# Nanobody variants against Thermocrinis histidyl-tRNA synthetase

Target, histidyl-tRNA synthetase from Thermocrinis: MNKSQLIDKVSKEFNLDRASAKQLVECILESMVEVLMSGKRIEMRGFGVLKLKKLKGTFVKNPRNGIEFFVGERYTVRFKPSKRLLERLNEKA

Starting nanobody, numbered sequentially along the chain: ELQLVESGGGLVQAGGSLTVSCAASGRTVRYILQGWSRQAPGKERELVAGISSKGRTLYADSVKGRFTISRDNAKNTLYLQMNSLKPEDTAMYYCAALVFEPRSPTSGSLGLYWGQGTQVTVSG

Computed backbone of the complex, before any changes:
Amino acid sequence: MNKSQLIDKVSKEFNLDRASAKQLVECILESMVEVLMSGKRIEMRGFGVLKLKKLKGTFVKNPRNGIEFFVGERYTVRFKPSKRLLERLNEKA
Amino acid sequence: ELQLVESGGGLVQAGGSLTVSCAASGRTVRYILQGWSRQAPGKERELVAGISSKGRTLYADSVKGRFTISRDNAKNTLYLQMNSLKPEDTAMYYCAALVFEPRSPTSGSLGLYWGQGTQVTVSG
């Protein structure tokens, strides 16, 4: 399911026009971005945790010409599933 | 821990107006979205109006132009002004808040809170 499909589902589930459903979904996602940018983890009970992971600076090689570039220290986001989510996923094994 | 208490419901004539309020109390939280939903007997709960932390509003098509959502941050209170009321607006009205609750200096959780509701009945 992509963002557009989620917006359609929210529109249907809450009887909202699509523009309003889009505004709702985007507000939630932007709020999550703002929290992560402040350096905080986001815990969603029953679902999981979004957390920052710091990546060290490194050199990367351009595959076309072999020239190395330094890629500085940067961040990514990791998702850790909750125990409850993992249990639900494995109940029908 | 966050508590939402609605008030201001009652009986009103068709074509009339009413304001319902939602007072928030308890722990300090960061609001993401606040809004109003309603549930009529035998029907599913539907979203009526919402307001973001940045003040953007949204409304269900059925109430657009008649209802106005607003927030008083100093009083920590959410309002729904309902004008041109119709019998179809008869429902239990629920306040809701999606919040970020700090748990430590480096983490918090998303929480969704609901009030107990206030009854709005439109006669005529």

Every structure and binding effect described here was predicted by computation rather than measured.

## Trial 1: S52D+G111E

The starting nanobody served as the first reference, the best design so far. Its Ser52 in CDR2 grazed target Cys27, and Gly111 in CDR3 had no steady partner. Once S52D+G111E was introduced, the predicted interaction strengthened, and this variant became the reference.

Asp52 packed against target Cys27, while Glu111 formed a salt bridge with target Arg45. Closer packing, the charge pair or both could have helped.

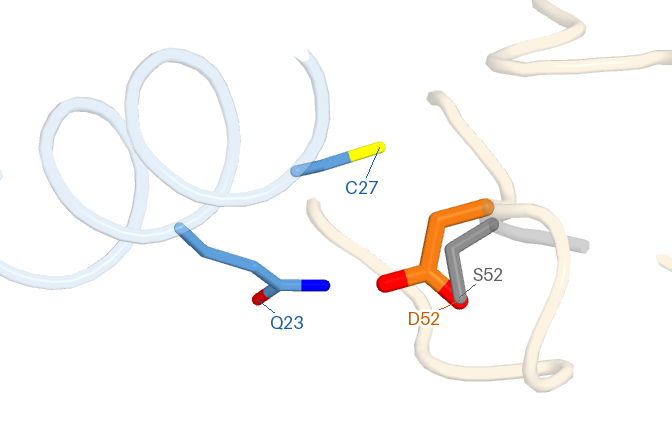
S52D near target Gln23 and Cys27, with the old side chain gray, the new one orange and target residues blue. Here and below, any dashes link polar atoms that lie close in one sampled model; the text goes by what most predictions agree on, which may be fewer bonds.

## Trial 2: P105E

Pro105 in CDR3 brushed target Lys40. Relative to the reference, P105E seemed to leave predicted complex formation unaffected, and it was not kept. Glu105 also only skimmed the lysine, suggesting that a nearby opposite charge offered little without a salt bridge.

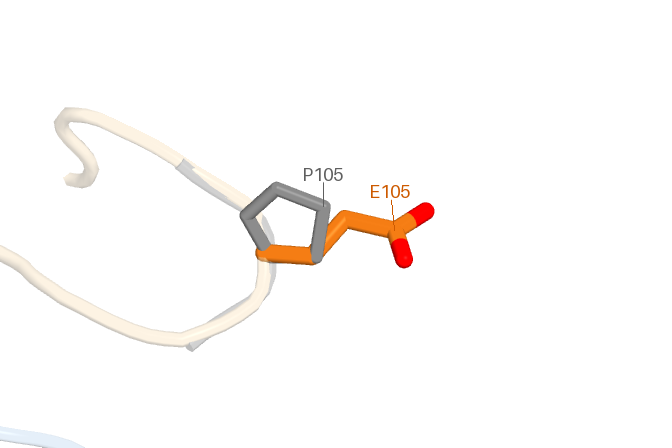
P105E, with no target residue close enough to draw.

## Trial 3: R30S+D52S+E111G

Arg30 in CDR1 and Glu111 formed salt bridges with target Glu34 and Arg45, respectively, while Asp52 lay against target Cys27. Taken together, these mutations appeared to disfavor modelled binding and were dropped. Both bridges vanished and Ser52 made only slight contact, so any of these losses could have contributed.

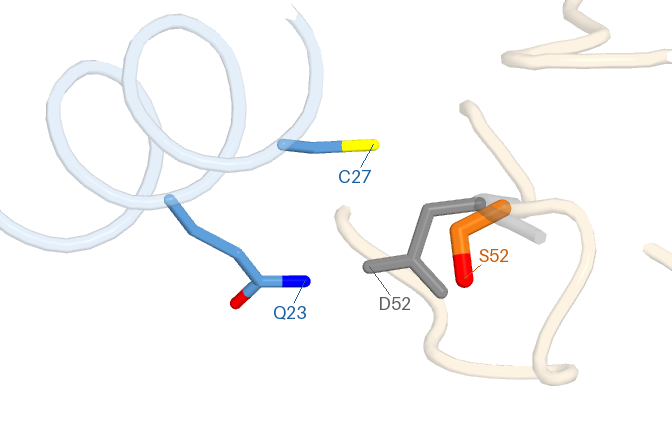
D52S beside target Gln23 and Cys27.

## Trial 4: F100G

Phe100 in CDR3 rested on target Val35 and Ile42. For F100G, predicted binding worsened greatly, and the reference stood. No reliable bound arrangement emerged, plausibly because glycine left this hydrophobic patch between a helix and a strand uncovered.

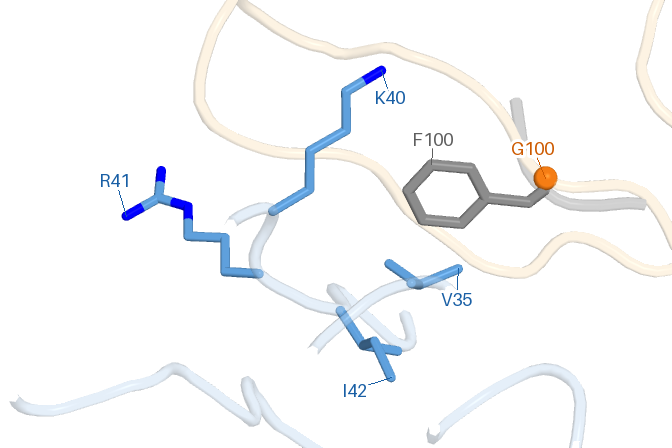
F100G with target Val35, Lys40, Arg41 and Ile42.

## Trial 5: L33Q+T57Q+L110W

Leu33 in CDR1 touched target Leu24, and the Thr57 backbone in CDR2 hydrogen-bonded to target Gln23. Leu110 in CDR3 nestled against target Met32, Ile42 and Met44, pairing backbones with target Glu43. The triple variant was predicted to bind far less strongly and was discarded.

It could not be placed with confidence. Glutamine may have been too polar or tryptophan too bulky, but no mutation was isolated.

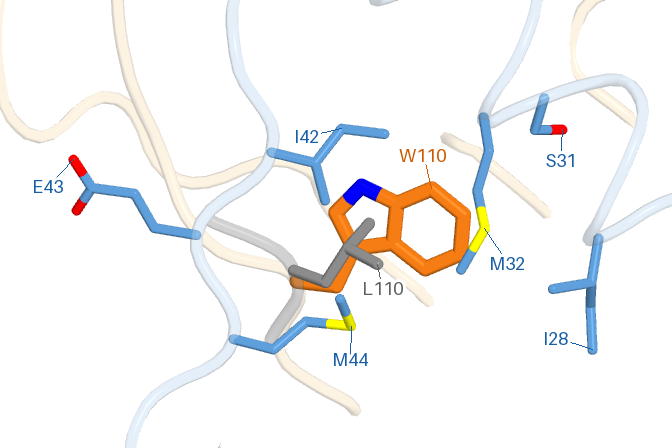
L110W among target Ile28, Ser31, Met32, Ile42, Glu43 and Met44.

## Trial 6: Y59Q+F100R+S109D

Tyr59 in CDR2 grazed target Leu16 and Ser20, Phe100 covered target Val35 and Ile42, and Ser109 in CDR3 met target Glu43. With these mutations in place, the predicted interaction weakened sharply, so none was kept.

The complex was too uncertain to assign contacts. Arginine on a hydrophobic patch and aspartate beside a glutamate were both plausible liabilities.

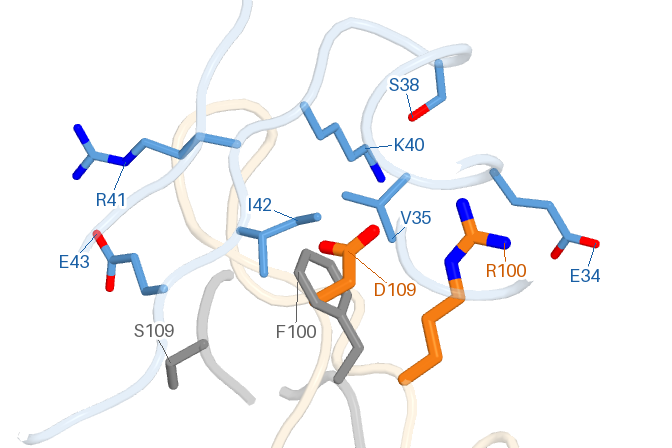
F100R+S109D with target residues including Val35, Ile42 and Glu43.

## Trial 7: R30H

Arg30 paired with target Glu34. Compared with the reference, R30H seemed to disfavor predicted complex formation and was set aside. Histidine, shorter and mostly neutral, found no lasting contact, so the missing salt bridge may have contributed.

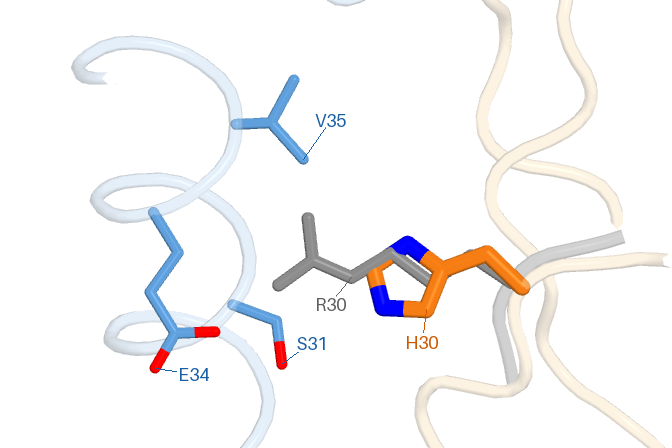
R30H near target Ser31, Glu34 and Val35.

## Trial 8: F100Y

The Phe100 ring lay on target Val35 and Ile42. Taken on its own, F100Y appeared to favor modelled binding, and it entered the reference.

Tyr100 preserved that packing and added a hydrogen bond to the backbone of target Arg41, while binder Ile32 gained contact with target Ile28. The hydroxyl probably supplied a polar anchor without sacrificing the ring's fit.

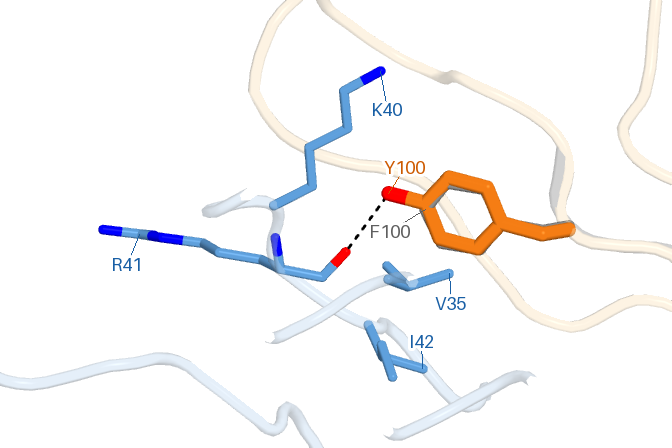
F100Y with target Val35, Lys40, Arg41 and Ile42.

## Trial 9: L33I

Leu33 packed against target Leu24 and Cys27. With L33I, predicted binding held, and the reference kept leucine. Ile33 touched the same residues, suggesting that this helical surface accepted either hydrophobic shape.

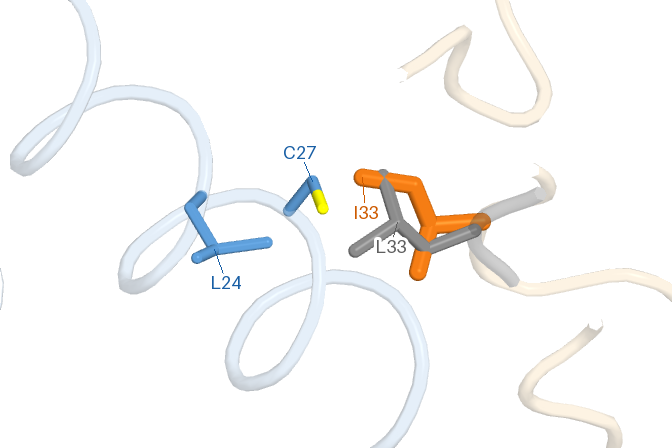
L33I beside target Leu24 and Cys27.

## Trial 10: Y100Q

Tyr100 covered target Val35 and Ile42 and bonded to the target's Arg41 backbone. The Y100Q variant was predicted to bind far less strongly and was dropped. No dependable pose was found. Glutamine can form hydrogen bonds, but that apparently could not replace an aromatic ring.

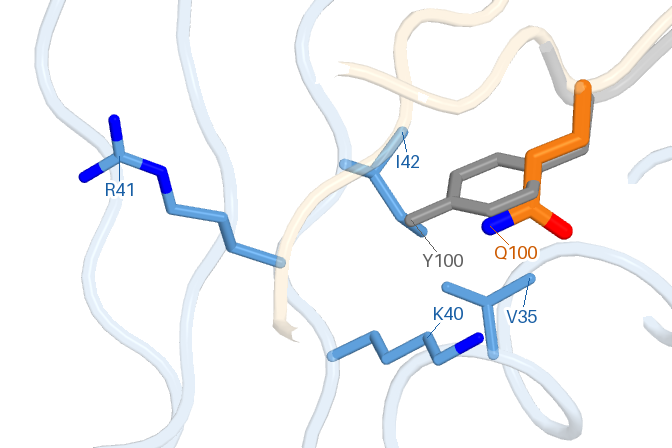
Y100Q with target Val35, Lys40, Arg41 and Ile42.

## Trial 11: R30I+L33I+S109T

Arg30 bridged to target Glu34, Leu33 touched target Leu24 and Cys27, and Ser109 met target Glu43. Once all three were mutated, the predicted interaction persisted about unaltered, and the reference stayed.

Ile30 lost the bridge, Ile33 kept only target Leu24, and Thr109 still met target Glu43. Binder Tyr100 additionally reached target Lys40. The bridge thus seemed dispensable in this combination, though the contacts did not establish why.

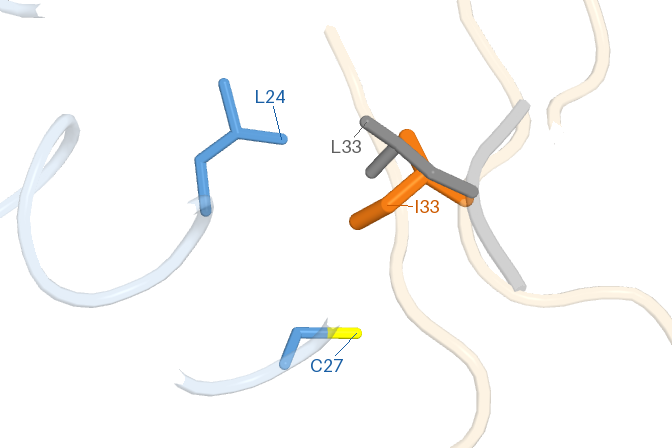
L33I near target Leu24 and Cys27.

## Trial 12: I32S+R56Y+S109Y

Ile32 in CDR1 sat against target Ile28 and Ser31, Arg56 in CDR2 skimmed target Gln23 and Cys27, and Ser109 touched target Glu43. Against the reference, this set seemed to strongly disfavor predicted complex formation and was discarded.

Its placement was unresolved. Lost hydrophobic packing at position 32 or crowding by either tyrosine could have been responsible.

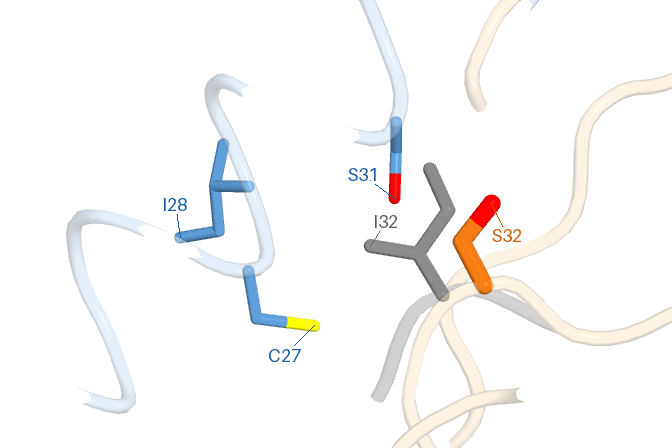
I32S with target Cys27, Ile28 and Ser31.

## Trial 13: R56K

Arg56 made only glancing contact with target Gln23 and Cys27. By itself, R56K appeared binding-neutral in the prediction and was not retained. Lys56 settled against target Gln23, and exchanging one long, positive side chain for another probably changed little.

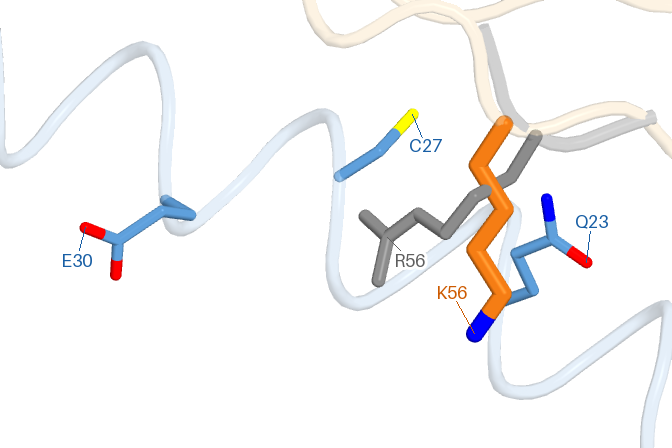
R56K near target Gln23, Cys27 and Glu30.

## Trial 14: R56K+L110T

Arg56 brushed target Gln23 and Cys27, while Leu110 lay among target Met32, Ile42 and Met44. For this pair, predicted binding worsened greatly, and the reference stood.

No trustworthy complex emerged. Since R56K alone had been neutral, L110T was the likely cause, with threonine presumably too short and polar for that hydrophobic cluster.

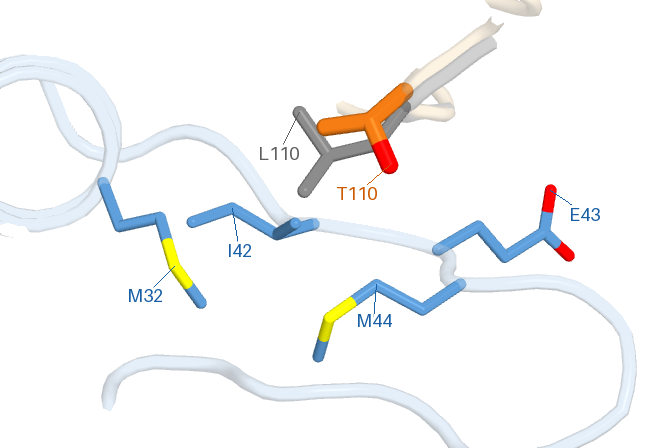
L110T with target Met32, Ile42, Glu43 and Met44.

## Trial 15: L110D

Leu110 combined its hydrophobic contacts with a backbone hydrogen bond to target Glu43. The L110D variant was predicted to bind far less strongly and was rejected. It had no reliable pose, probably because burying a carboxylate among nonpolar side chains is costly.

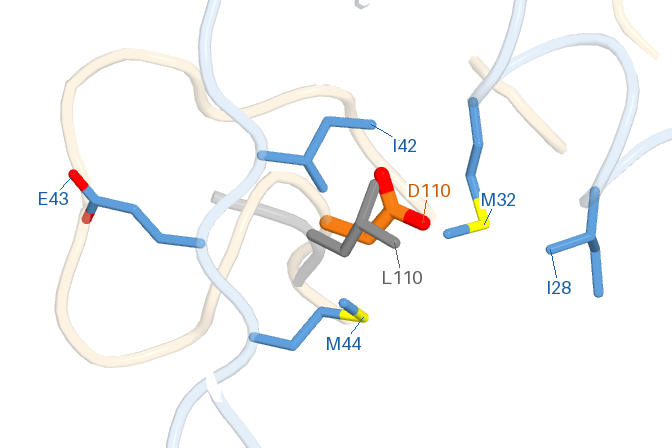
L110D laid onto the reference's pose, with target Ile28, Met32, Ile42, Glu43 and Met44.

## Trial 16: T57A+R103S+S107N

Thr57 grazed target Gln23. In CDR3, Arg103 sat near the like-charged target Arg45, and Ser107 touched target Arg41 and hydrogen-bonded to target Glu43. After these mutations, the predicted interaction remained much the same, and none was carried forward.

Ala57 still grazed its partner, Ser103 had none, and Asn107 kept only faint contacts. Relief of repulsion may have offset the lost hydrogen bond.

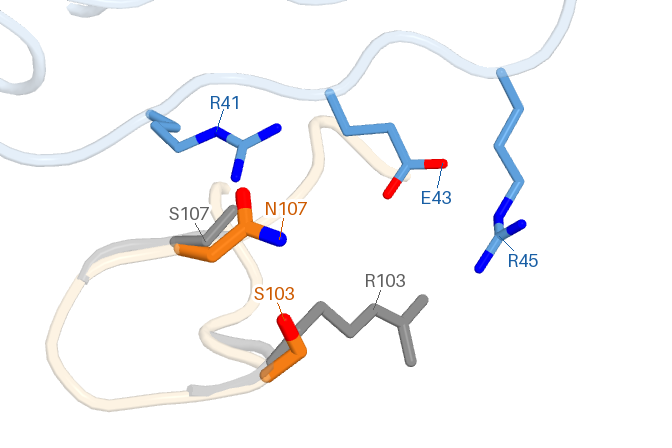
R103S+S107N near target Arg41, Glu43 and Arg45.

## Trial 17: L58F+Y100F

Leu58 in CDR2 leaned on target Gln23, and Tyr100 contacted target Val35, Ile42 and the Arg41 backbone. Relative to the reference, the pair seemed to disfavor predicted complex formation and was dropped.

Phe58 spread across target Leu16, Ser20, Gln23 and Leu24. Phe100 kept its packing and reached target Lys40 but lacked the hydrogen bond. Given trial 8, losing the hydroxyl likely hurt, while the effect of Phe58 remained unknown.

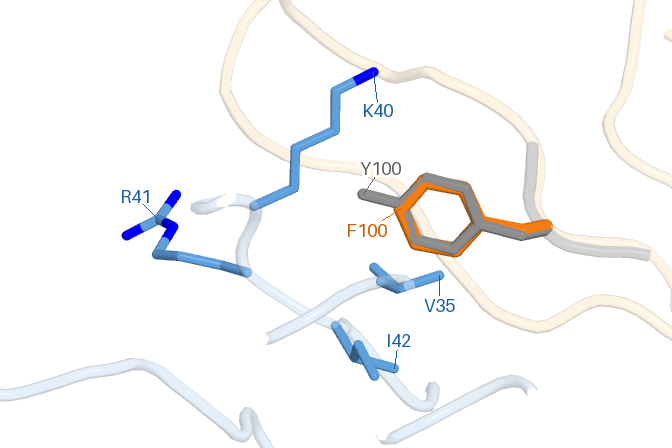
Y100F with target Val35, Lys40, Arg41 and Ile42.

## Trial 18: T57G+L98V+S107Q

Thr57 lightly touched target Gln23, Leu98 in CDR3 rested on target Ile28, and Ser107 engaged target Arg41 and Glu43. As a group, the mutations appeared to disfavor modelled binding and were not kept.

Gly57 retained its light contact, the shorter Val98 lost its partner, and Gln107 kept target Arg41 but lost the hydrogen bond. Either loss, or glycine's flexibility, might have mattered.

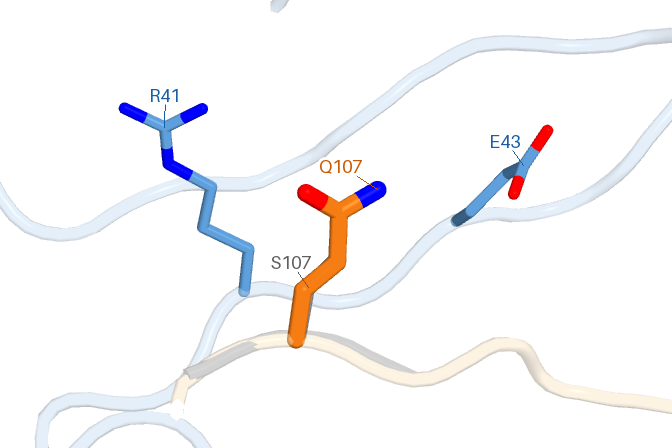
S107Q beside target Arg41 and Glu43.

## Trial 19: R103T+G108Y+L112D

Within CDR3, Arg103 lay near target Arg45, Gly108 paired backbones with target Arg41 and Glu43, and Leu112 had no steady partner. With this combination, predicted binding improved, and all three mutations were kept.

Thr103 hydrogen-bonded to target Glu43, Tyr108 preserved the backbone pairing while covering target Val35 and Lys40, and Asp112 made no lasting contact. Binder Tyr100 traded its bond to target Arg41 for bonds to target Ser31 and the Met32 backbone. Binder Leu33 lost target Cys27, and Ser107 lost its bond to target Glu43. Added packing and reduced repulsion may have outweighed these losses, but no single mutation could be credited.

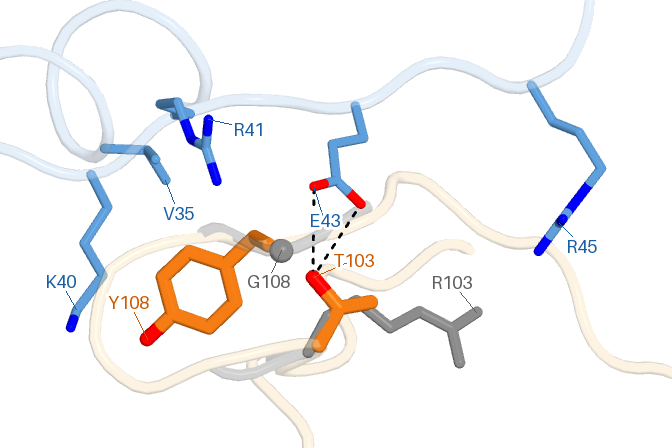
R103T+G108Y with target Val35, Lys40, Arg41, Glu43 and Arg45.

## S52D+F100Y+R103T+G108Y+G111E+L112D

The best design overall combined the mutations of trials 1, 8 and 19. It was predicted to bind far better than the start, with a confidently modelled interface.

Its sequence: ELQLVESGGGLVQAGGSLTVSCAASGRTVRYILQGWSRQAPGKERELVAGIDSKGRTLYADSVKGRFTISRDNAKNTLYLQMNSLKPEDTAMYYCAALVYEPTSPTSYSLEDYWGQGTQVTVSG

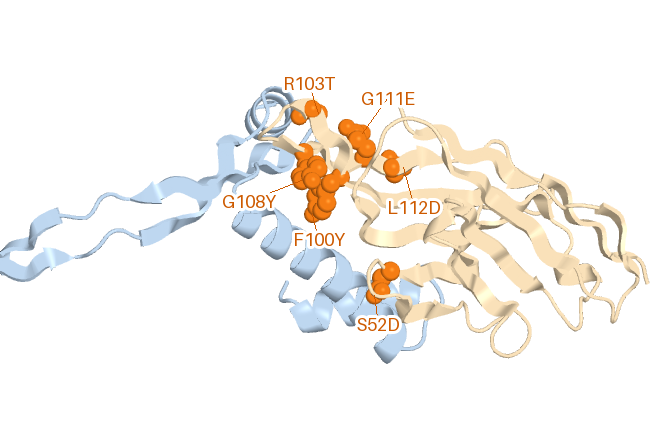
The whole complex, with the target pale blue, the binder pale orange and side chains that differ from the start as orange spheres.

## What this target wants from a binder

The predictions favored two CDR3 anchors: an aromatic ring at position 100, preferably tyrosine, over target Val35 and Ile42, and leucine at 110 by the hydrophobic cluster around target Met44. In the best design, binder positions 106, 108 and 110 also paired backbones with the target strand carrying Arg41 and Glu43.

The favored designs kept hydrophobic side chains at binder positions 32, 33 and 98 against the target helix bearing Leu24 and Ile28. Binder Asp52, Thr103, Tyr108, Glu111 and Asp112 were favored only as parts of combinations, consistent with a preference for closer packing and negative charge near target Arg45. Binder Arg30, opposite target Glu34, outperformed histidine, although isoleucine was tolerated in one combination.

Above all, the predictions argued against removing the ring at position 100 or placing a short polar or charged side chain at 110.